Scientist: The target is a pentapeptide repeat-containing protein from Nonomuraea, possibly a single domain of it. Its site spans strands and loops, mixing acidic, basic and hydrophobic side chains. The binder is an antibody Fv, numbered sequentially along each chain.

Target: MFGTTTFIDVAFIEATFNSGTTFGWATFTGFAFFDGAAFSGDAGFEGATGLEGAKLHDVRIAPAEVERRWPAAWREEPSVDGWRTLRLAAEPSGGPEDSGG

Starting design: VH: EVQLQESGPSLVKPSQTLSLTCSVTGDSIDSDYWSWIRKFPGNKLEYMGYILPPGFTNYHPSLKSRISITRDTSKNQYYLQLNSVTTEDTATYYCASKMLRVWGAGTTVTVSS VL: DIVLTQSPATLSVTPGDSVSLSCRASQSGSGNLHWYQQKSHESPRLLIKYNSTRLSGIPSRFSGSGSGTDFTLSINSVETEDFGMYFCQQSDKGLYTFGGGTKLEIK

Predicted complex (target, then binder):
């Protein structure tokens, strides 16, 4: 049936994910810090749960032709210089942008 | 608006323990990670470490044997403890919010006989 | 371990001059370099994040550039309020490391 990895209170603060990530079908409980993390390769979060409260400030996604599947709780948006960012899907889009400052 | 303020003694004797408090207003310390940094005479900055919920810490390797960062969420404070100080630990100590966005005013600690 | 080397250690200038401050990393890292200013009797203030992104409220005369191991903070037409210390900073294994600083002073 399904096997899952459980992550409890994780911190990837300013981590760089250069190769593909494999968080597919993982369960996250507690805090999940991704502030300042950079994704330059594939990103596999298909089926991941528990990321509705993740910290995503300044997450950077490199412009590349790679496969990226984010958890349903997140959405990818344009940022600066062709890079992209992540926001929580529950947050209002089109609100004040703090880029440039 | 997040504000941080350091407090503690300005003079500590060699071999004793330096203990500092950072009081945080404008945000809960239970929602984020919080740092200690120091600046030596001669303007050299050293990142000492951080604490994040639920109390996990990460310390600069050179301080690992002497440092402790703790917190009290009911007081919205976090603490620095540095054991076995020497005159080399004389510095201005700062607390700072995540990604070093907001800094406290700093407190100068002299280690001297 | 990443060591950040800033040069020059001191830069003496007249207001109106344009200057460049160098920060060199001992290894190619994530490429995420940040710049701080510390004026006399103040705490450090973040000016530039991620090599070139200016924070809100930072004058446009400040700009950052560089990648890999070589990074530059440029100040076009230095103003008297700009004198002070400048530090570069990078993340290294989940902790932060700082350069030794450049003092920008009046000639």
């Amino acid at each position: 049936m399904f096997g899952t990895t459980t992550f409890i209170d994780v911190a990837f603060i300013e981590a760089t994910f250069n190769s593909g990530t494999t968080f597919g079908w993982a369960t996250f409980t507690g805090f999940a810090f991704f502030d300042g993390a950079a994704f330059s390769g594939d990103a596999g979060f298909e089926g991941a749960t528990g990321l509705e409260g993740a910290k995503l400030h300044d997450v950077r996604i490199a412009p590349a032709e790679v496969e990226r599947r984010w958890p349903a709780a997140w959405r990818e948006e344009p940022s600066v210089d062709g890079w992209r960012t992540l926001r929580l899907a529950a947050e209002p889009s089109g609100g004040p942008e703090d880029s440039g400052g | 608006e997040v504000q941080l303020q350091e407090s503690g003694p300005s003079l500590v004797k060699p071999s004793q323990t330096l203990s500092l408090t950072c009081s945080v207003t404008g945000d809960s310390i239970d929602s984020d990670y919080w740092s200690w940094i120091r600046k030596f005479p001669g303007n050299k900055l050293e990142y000492m470490g951080y604490i994040l919920p639920p109390g996990f810490t990460n310390y600069h390797p050179s301080l690992k044997s002497r440092i402790s960062i703790t917190r009290d969420t009911s007081k919205n404070q976090y603490y620095l403890q540095l054991n076995s100080v020497t005159t080399e630990d004389t510095a201005t100590y700062y607390c700072a919010s995540k990604m070093l966005r907001v800094w406290g005013a700093g407190t100068t600690v002299t280690v001297s006989s | 371990d990443i060591v950040l080397t800033q040069s020059p250690a001191t830069l003496s200038v007249t207001p109106g001059d344009s200057v460049s401050l160098s920060c060199r990393a001992s290894q190619s890292g994530s490429g995420n370099l940040h710049w701080y200013q510390q004026k006399s009797h103040e705490s450090p203030r973040l000016l530039i994040k991620y090599n070139s992104t200016r924070l809100s409220g930072i004058p446009s005369r400040f700009s950052g550039s560089g990648s890999g191991t070589d990074f530059t903070l440029s100040i076009n037409s230095v103003e008297t309020e700009d004198f002070g210390m400048y530090f570069c900073q990078q993340s290294d294994k989940g902790l932060y490391t700082f350069g030794g600083g450049t003092k920008l002073e009046i000639k």

Colleague: The structures, and every verdict on whether a mutation helps, harms or preserves binding, are computed rather than measured.

Scientist: Each round builds on the running best and is compared with it. What happens with light R54Q and L55S?

Colleague: Light R54 has no lasting target contact, and light L55 only grazes target G100 and G101. The pair is predicted to be tolerated, and without a gain the starting design stays. Light Q54 finds no partner and light S55 brushes target G101, so little seems to be at stake.

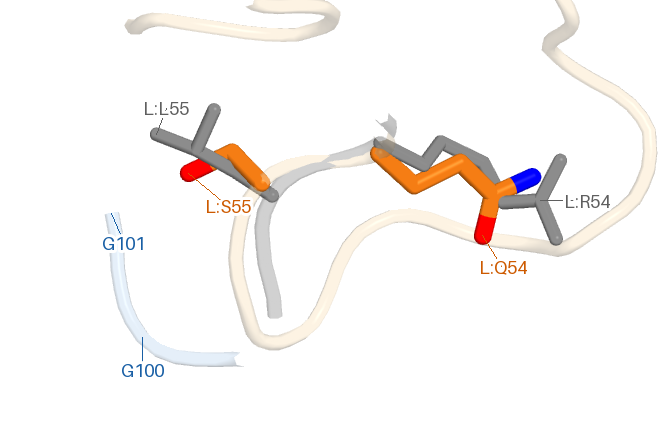
Light L55S and R54Q are shown with target G100 and G101, with old side chains gray, new ones orange and target residues blue. The close-ups each come from a single predicted structure, whose polar contacts are dashed; the text follows the consensus of the predictions, so the two can differ.

Scientist: And heavy F56Y?

Colleague: The phenylalanine rests against target D9. With tyrosine, the design is about as likely to bind, by the model, so it is not kept. The ring stays against target D9 and adds a hydrogen bond, but heavy P54 loses contact with that aspartate, perhaps cancelling the benefit.

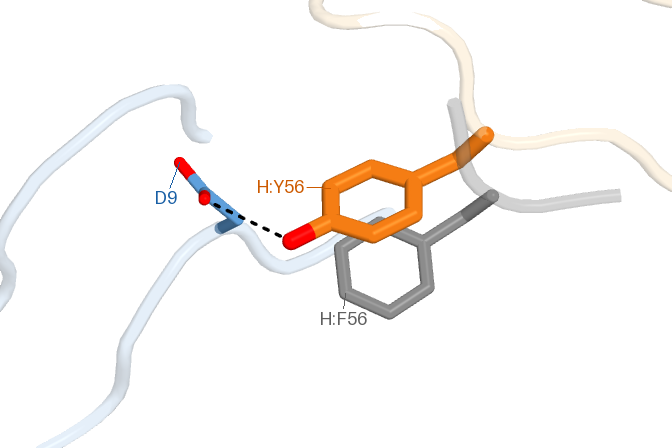
Heavy F56Y is shown with target D9.

Scientist: What about heavy G55N with M99E?

Colleague: Heavy G55 has no stable contact, while heavy M99 lies against target D35 and D58. The pair is predicted to be severely damaging and is dropped. No reliable pose emerges. A glutamate between aspartates would plausibly be repelled, though replacing the glycine could also strain CDR-H2.

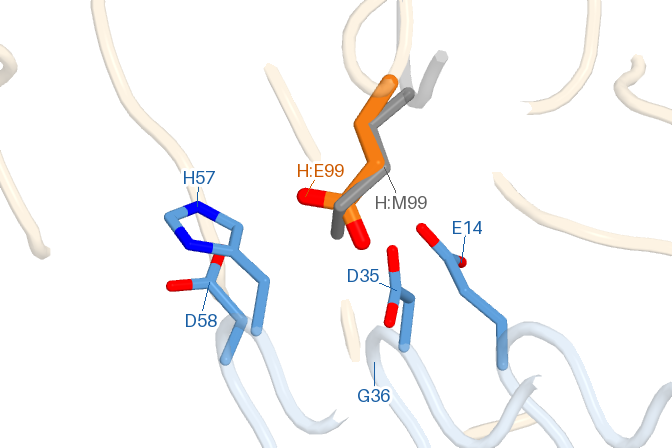
Heavy M99E is laid onto the earlier design's pose, with target E14, D35, G36, H57 and D58.

Scientist: How does light R54Y fare?

Colleague: The arginine, in CDR-L2, has no regular partner on the target. Tyrosine is predicted to be tolerated, but is not adopted. It leans on target G101, and light S91 gains a hydrogen bond to target E14, yet these additions bring no clear advantage.

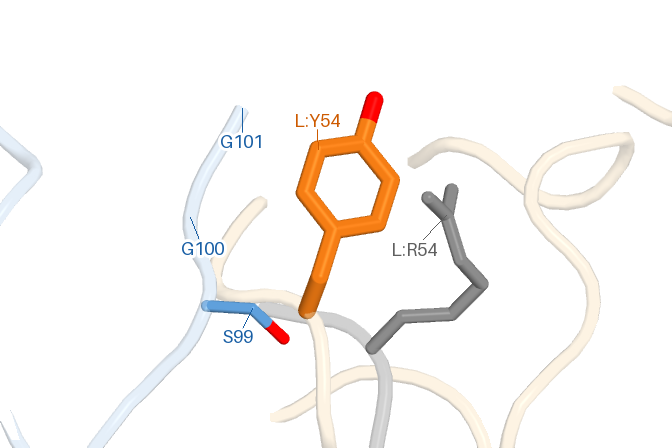
Light R54Y is shown with target S99, G100 and G101.

Scientist: And light R54S together with Y96F?

Colleague: Light R54 is unengaged, and light Y96 sits against target E14. By the model, binding is about equally likely, and the running best stands. The serine stays free, while phenylalanine keeps the contact, suggesting the hydroxyl is dispensable. Elsewhere, heavy L52 reaches target A11 and light S91 bonds to target E14, but heavy Y33 leaves target F33.

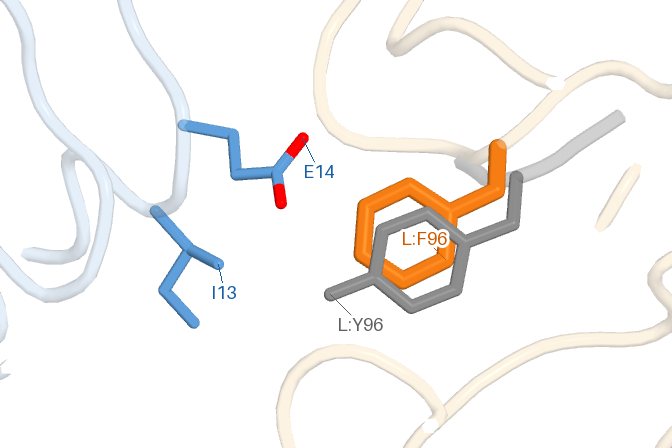
Light Y96F is shown with target I13 and E14.

Scientist: What of heavy R101K with light Y50L?

Colleague: Heavy R101 hydrogen-bonds to target H57, and light Y50 lies across target D58 and R60. This variant is less likely to bind, by the model, and is discarded. Its pose is too uncertain to read. Losing either arginine's hydrogen-bonding geometry or tyrosine's flat face could be responsible.

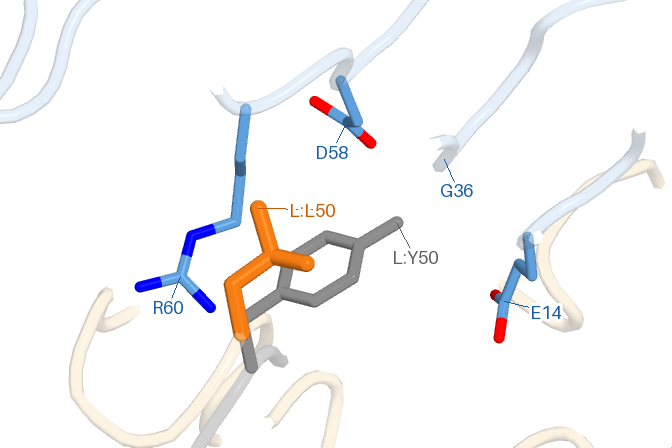
Light Y50L is shown with target E14, G36, D58 and R60.

Scientist: Then heavy S31Q with light Y50H?

Colleague: Heavy S31 bonds through its backbone to target K55, and light Y50 covers target D58 and R60. These mutations are predicted to be tolerated, leaving the running best unchanged. Glutamine preserves the backbone bond, which needs no particular side chain. Histidine retains only target R60, so a smaller ring may suffice.

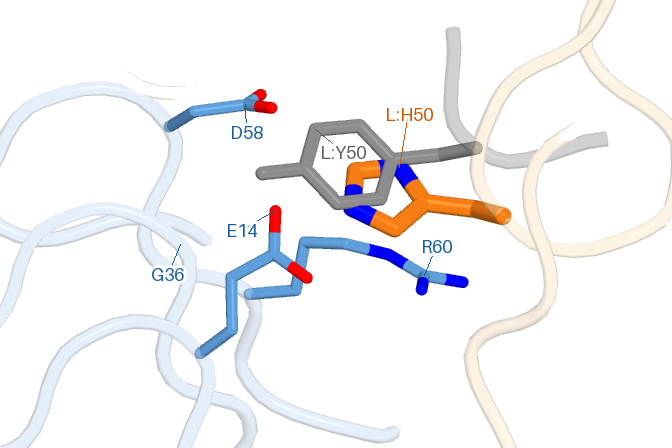
Light Y50H is shown with target E14, G36, D58 and R60.

Scientist: What does light Y96L do?

Colleague: It replaces the CDR-L3 ring that meets target E14. The design is no more or less likely to bind, by the model, so tyrosine stays. Leucine makes no persistent contact, suggesting the ring contributes little. Meanwhile, heavy R101 gains a salt bridge to target D98, and heavy S31 loses its bond to target K55.

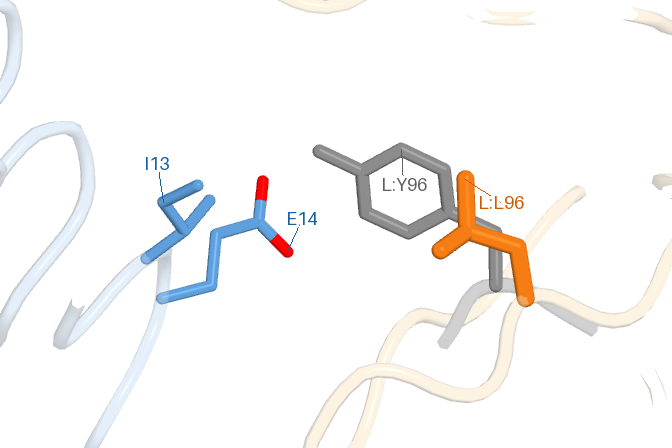
Light Y96L is shown with target I13 and E14.

Scientist: And light Y50F?

Colleague: This removes the hydroxyl from the ring over target D58 and R60. It is predicted to be tolerated, though not carried forward. Phenylalanine keeps those neighbours and adds target G36, while light H34 meets target E14. The ring probably matters more than its hydroxyl.

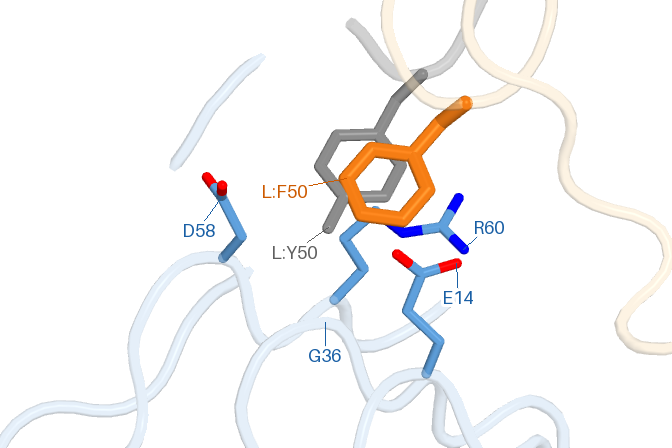
Light Y50F is shown with target E14, G36, D58 and R60.

Scientist: How about heavy F56L with light K93N?

Colleague: Heavy F56 rests on target D9, and light K93, in CDR-L3, has no settled contact. The pair is predicted to be advantageous and becomes the running best. Leucine still meets target D9, and asparagine just brushes target I13. These small differences do not explain the gain, and neither mutation can be credited alone.

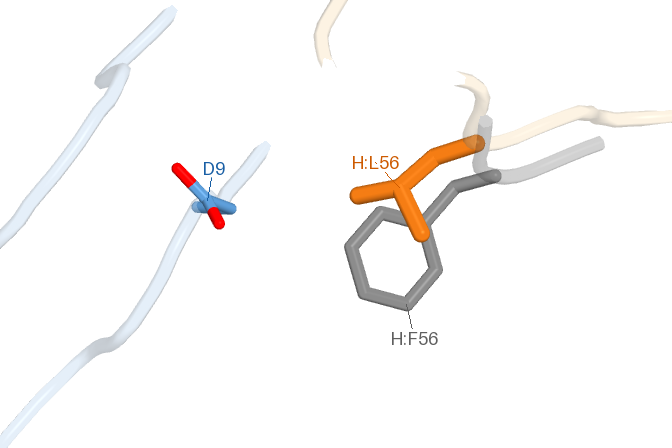
Heavy F56L is shown with target D9.

Scientist: On that background, what about light S30N?

Colleague: The serine, in CDR-L1, skims target T16. Asparagine leaves the design about as likely to bind, by the model, and is not retained. Its backbone hydrogen-bonds to target R60, but heavy R101 loses a salt bridge it makes to target D58 in the running best, possibly an even trade.

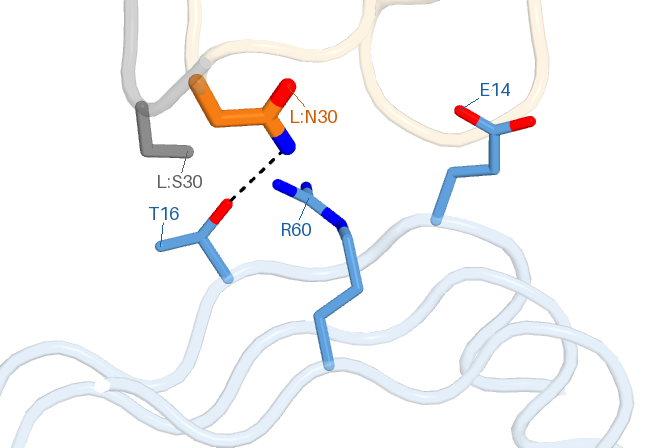
Light S30N is shown with target E14, T16 and R60.

Scientist: And heavy L56K with light Y50K?

Colleague: Heavy L56 touches target D9. Light Y50 lies on target D58 and R60, here also hydrogen-bonding to the aspartate. The combination is predicted to be damaging and is set aside.

Both lysines keep those neighbours and bond to the target's backbone, heavy K56 at I8 and D9, and light K50 at D58. Light N32 gains a bond to target G36, while heavy K98 leaves target H57. Replacing a ring with a positive charge beside target R60 may outweigh the new bonds, but neither lysine is tested alone.

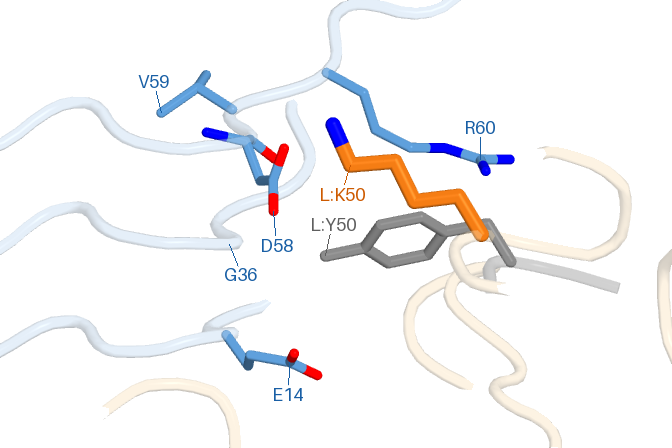
Light Y50K is shown with target E14, G36, D58, V59 and R60.

Scientist: What happens with light D92K?

Colleague: This CDR-L3 aspartate has no consistent target contact. With lysine, the design is more likely to bind, by the model, and becomes the running best. The lysine only grazes target E14, but light N32 and Y50 now hydrogen-bond to that glutamate, and heavy M99 reaches target H57. Reversing a negative charge near an acidic residue probably relieves repulsion.

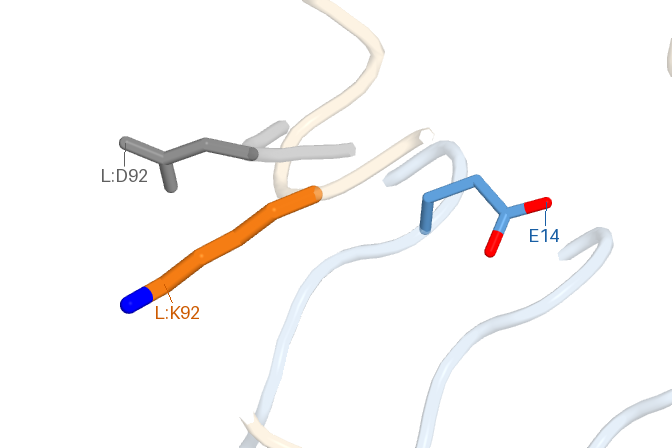
Light D92K is shown with target E14.

Scientist: And heavy P54K with light Y96H?

Colleague: Heavy P54 sits against target D9, while light Y96 now only skims target I13 and E14. The pair is predicted to be advantageous, and both mutations join the running best.

Heavy K54 lies along target D9 and F31, forming a salt bridge with the aspartate, and light H96 brushes target E14. Heavy L52 gains target A11, although hydrogen bonds disappear from heavy S31 to target K55 and from light N32 and Y50 to target E14. The salt bridge is a plausible cause, but the histidine's share cannot be separated.

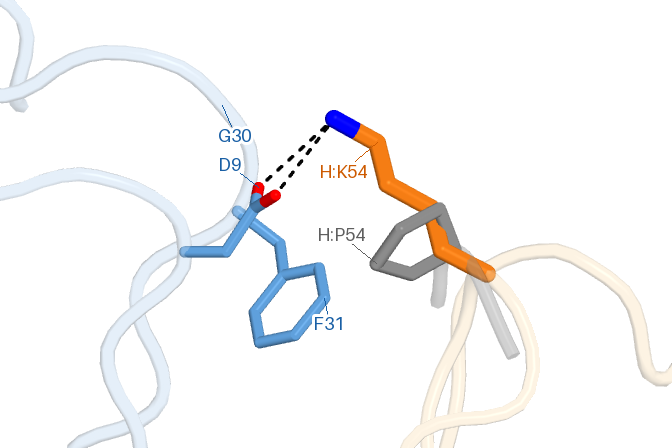
Heavy P54K is shown with target D9, G30 and F31.

Scientist: How does heavy L56N fare?

Colleague: The leucine now rests against target F31. Asparagine is predicted to be tolerated, with no gain, so leucine remains. The new side chain meets the same ring, suggesting this position need not be hydrophobic.

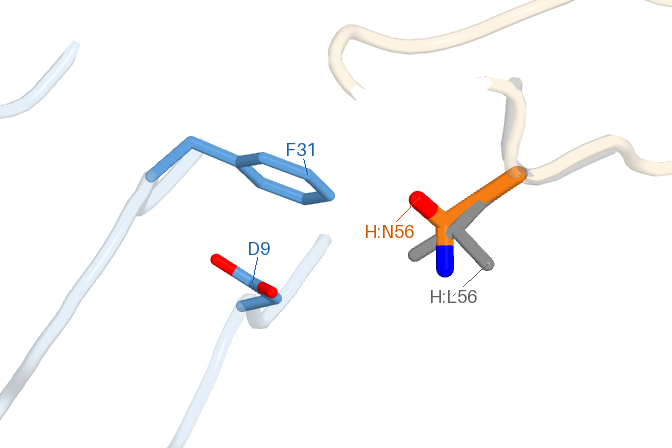
Heavy L56N is shown with target D9 and F31.

Scientist: What about heavy P53G with light S56L?

Colleague: Heavy P53 nestles against target F31 and F33, and light S56 lightly touches target D98, S99 and G100. The variant is far less likely to bind, by the model, and is rejected.

Glycine holds no lasting contact, and leucine merely grazes target D98 and S99. Heavy K54 loses target D9, salt bridge included, and heavy M99 loses target H57. Proline probably both covers the aromatic patch and braces CDR-H2, though the light mutation may contribute.

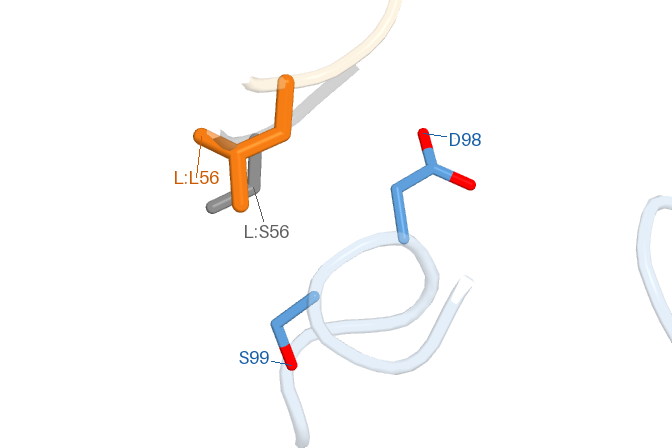
Light S56L is shown with target D98 and S99.

Scientist: Which design is best overall?

Colleague: The one carrying heavy P54K and F56L with light D92K, K93N and Y96H. It is far more likely to bind than the start, by the model, and its interface is predicted with confidence.

Final design: VH: EVQLQESGPSLVKPSQTLSLTCSVTGDSIDSDYWSWIRKFPGNKLEYMGYILPKGLTNYHPSLKSRISITRDTSKNQYYLQLNSVTTEDTATYYCASKMLRVWGAGTTVTVSS VL: DIVLTQSPATLSVTPGDSVSLSCRASQSGSGNLHWYQQKSHESPRLLIKYNSTRLSGIPSRFSGSGSGTDFTLSINSVETEDFGMYFCQQSKNGLHTFGGGTKLEIK

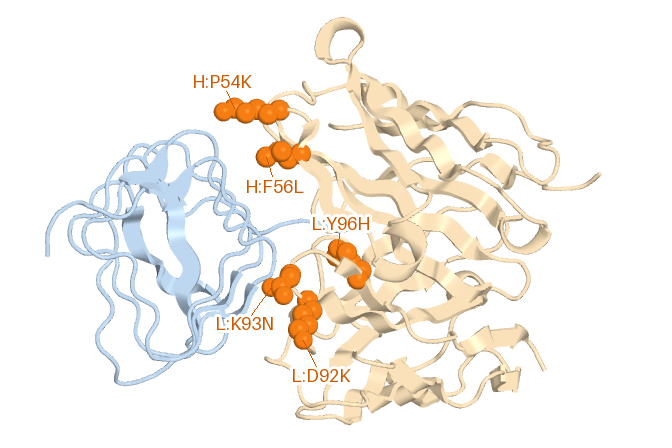
The whole final complex is shown with the target pale blue, the binder pale orange and side chains that differ from the start as orange spheres.

Scientist: So what does this target want from a binder?

Colleague: The predictions favor hydrophobic cover for target A11, I13, F31 and F33, supplied by heavy Y33, Y50, L52, P53 and L56. They also favor positive charges facing the target's acids: heavy K54 at target D9, heavy K98 at target D35, light K49 at target D58 and, more loosely, light K92 near target E14. Of the retained mutations, only light D92K shows its predicted benefit in isolation.

Heavy M99 provides an uncharged surface against target H57 and D58, and a ring seems preferred at light 50, beside target R60. Light S91 hydrogen-bonds to target E14, while the backbones of light N93 and G94 pair with those of target E14 and I13. Light 54, light 96 and heavy 56 accept varied side chains.

The warnings all come from paired mutations, so they are tentative. The predictions favor avoiding an acid at heavy 99, glycine at heavy 53, and leucine or lysine at light 50. They favor matching charge and preserving the hydrophobic fit over simply adding hydrogen bonds.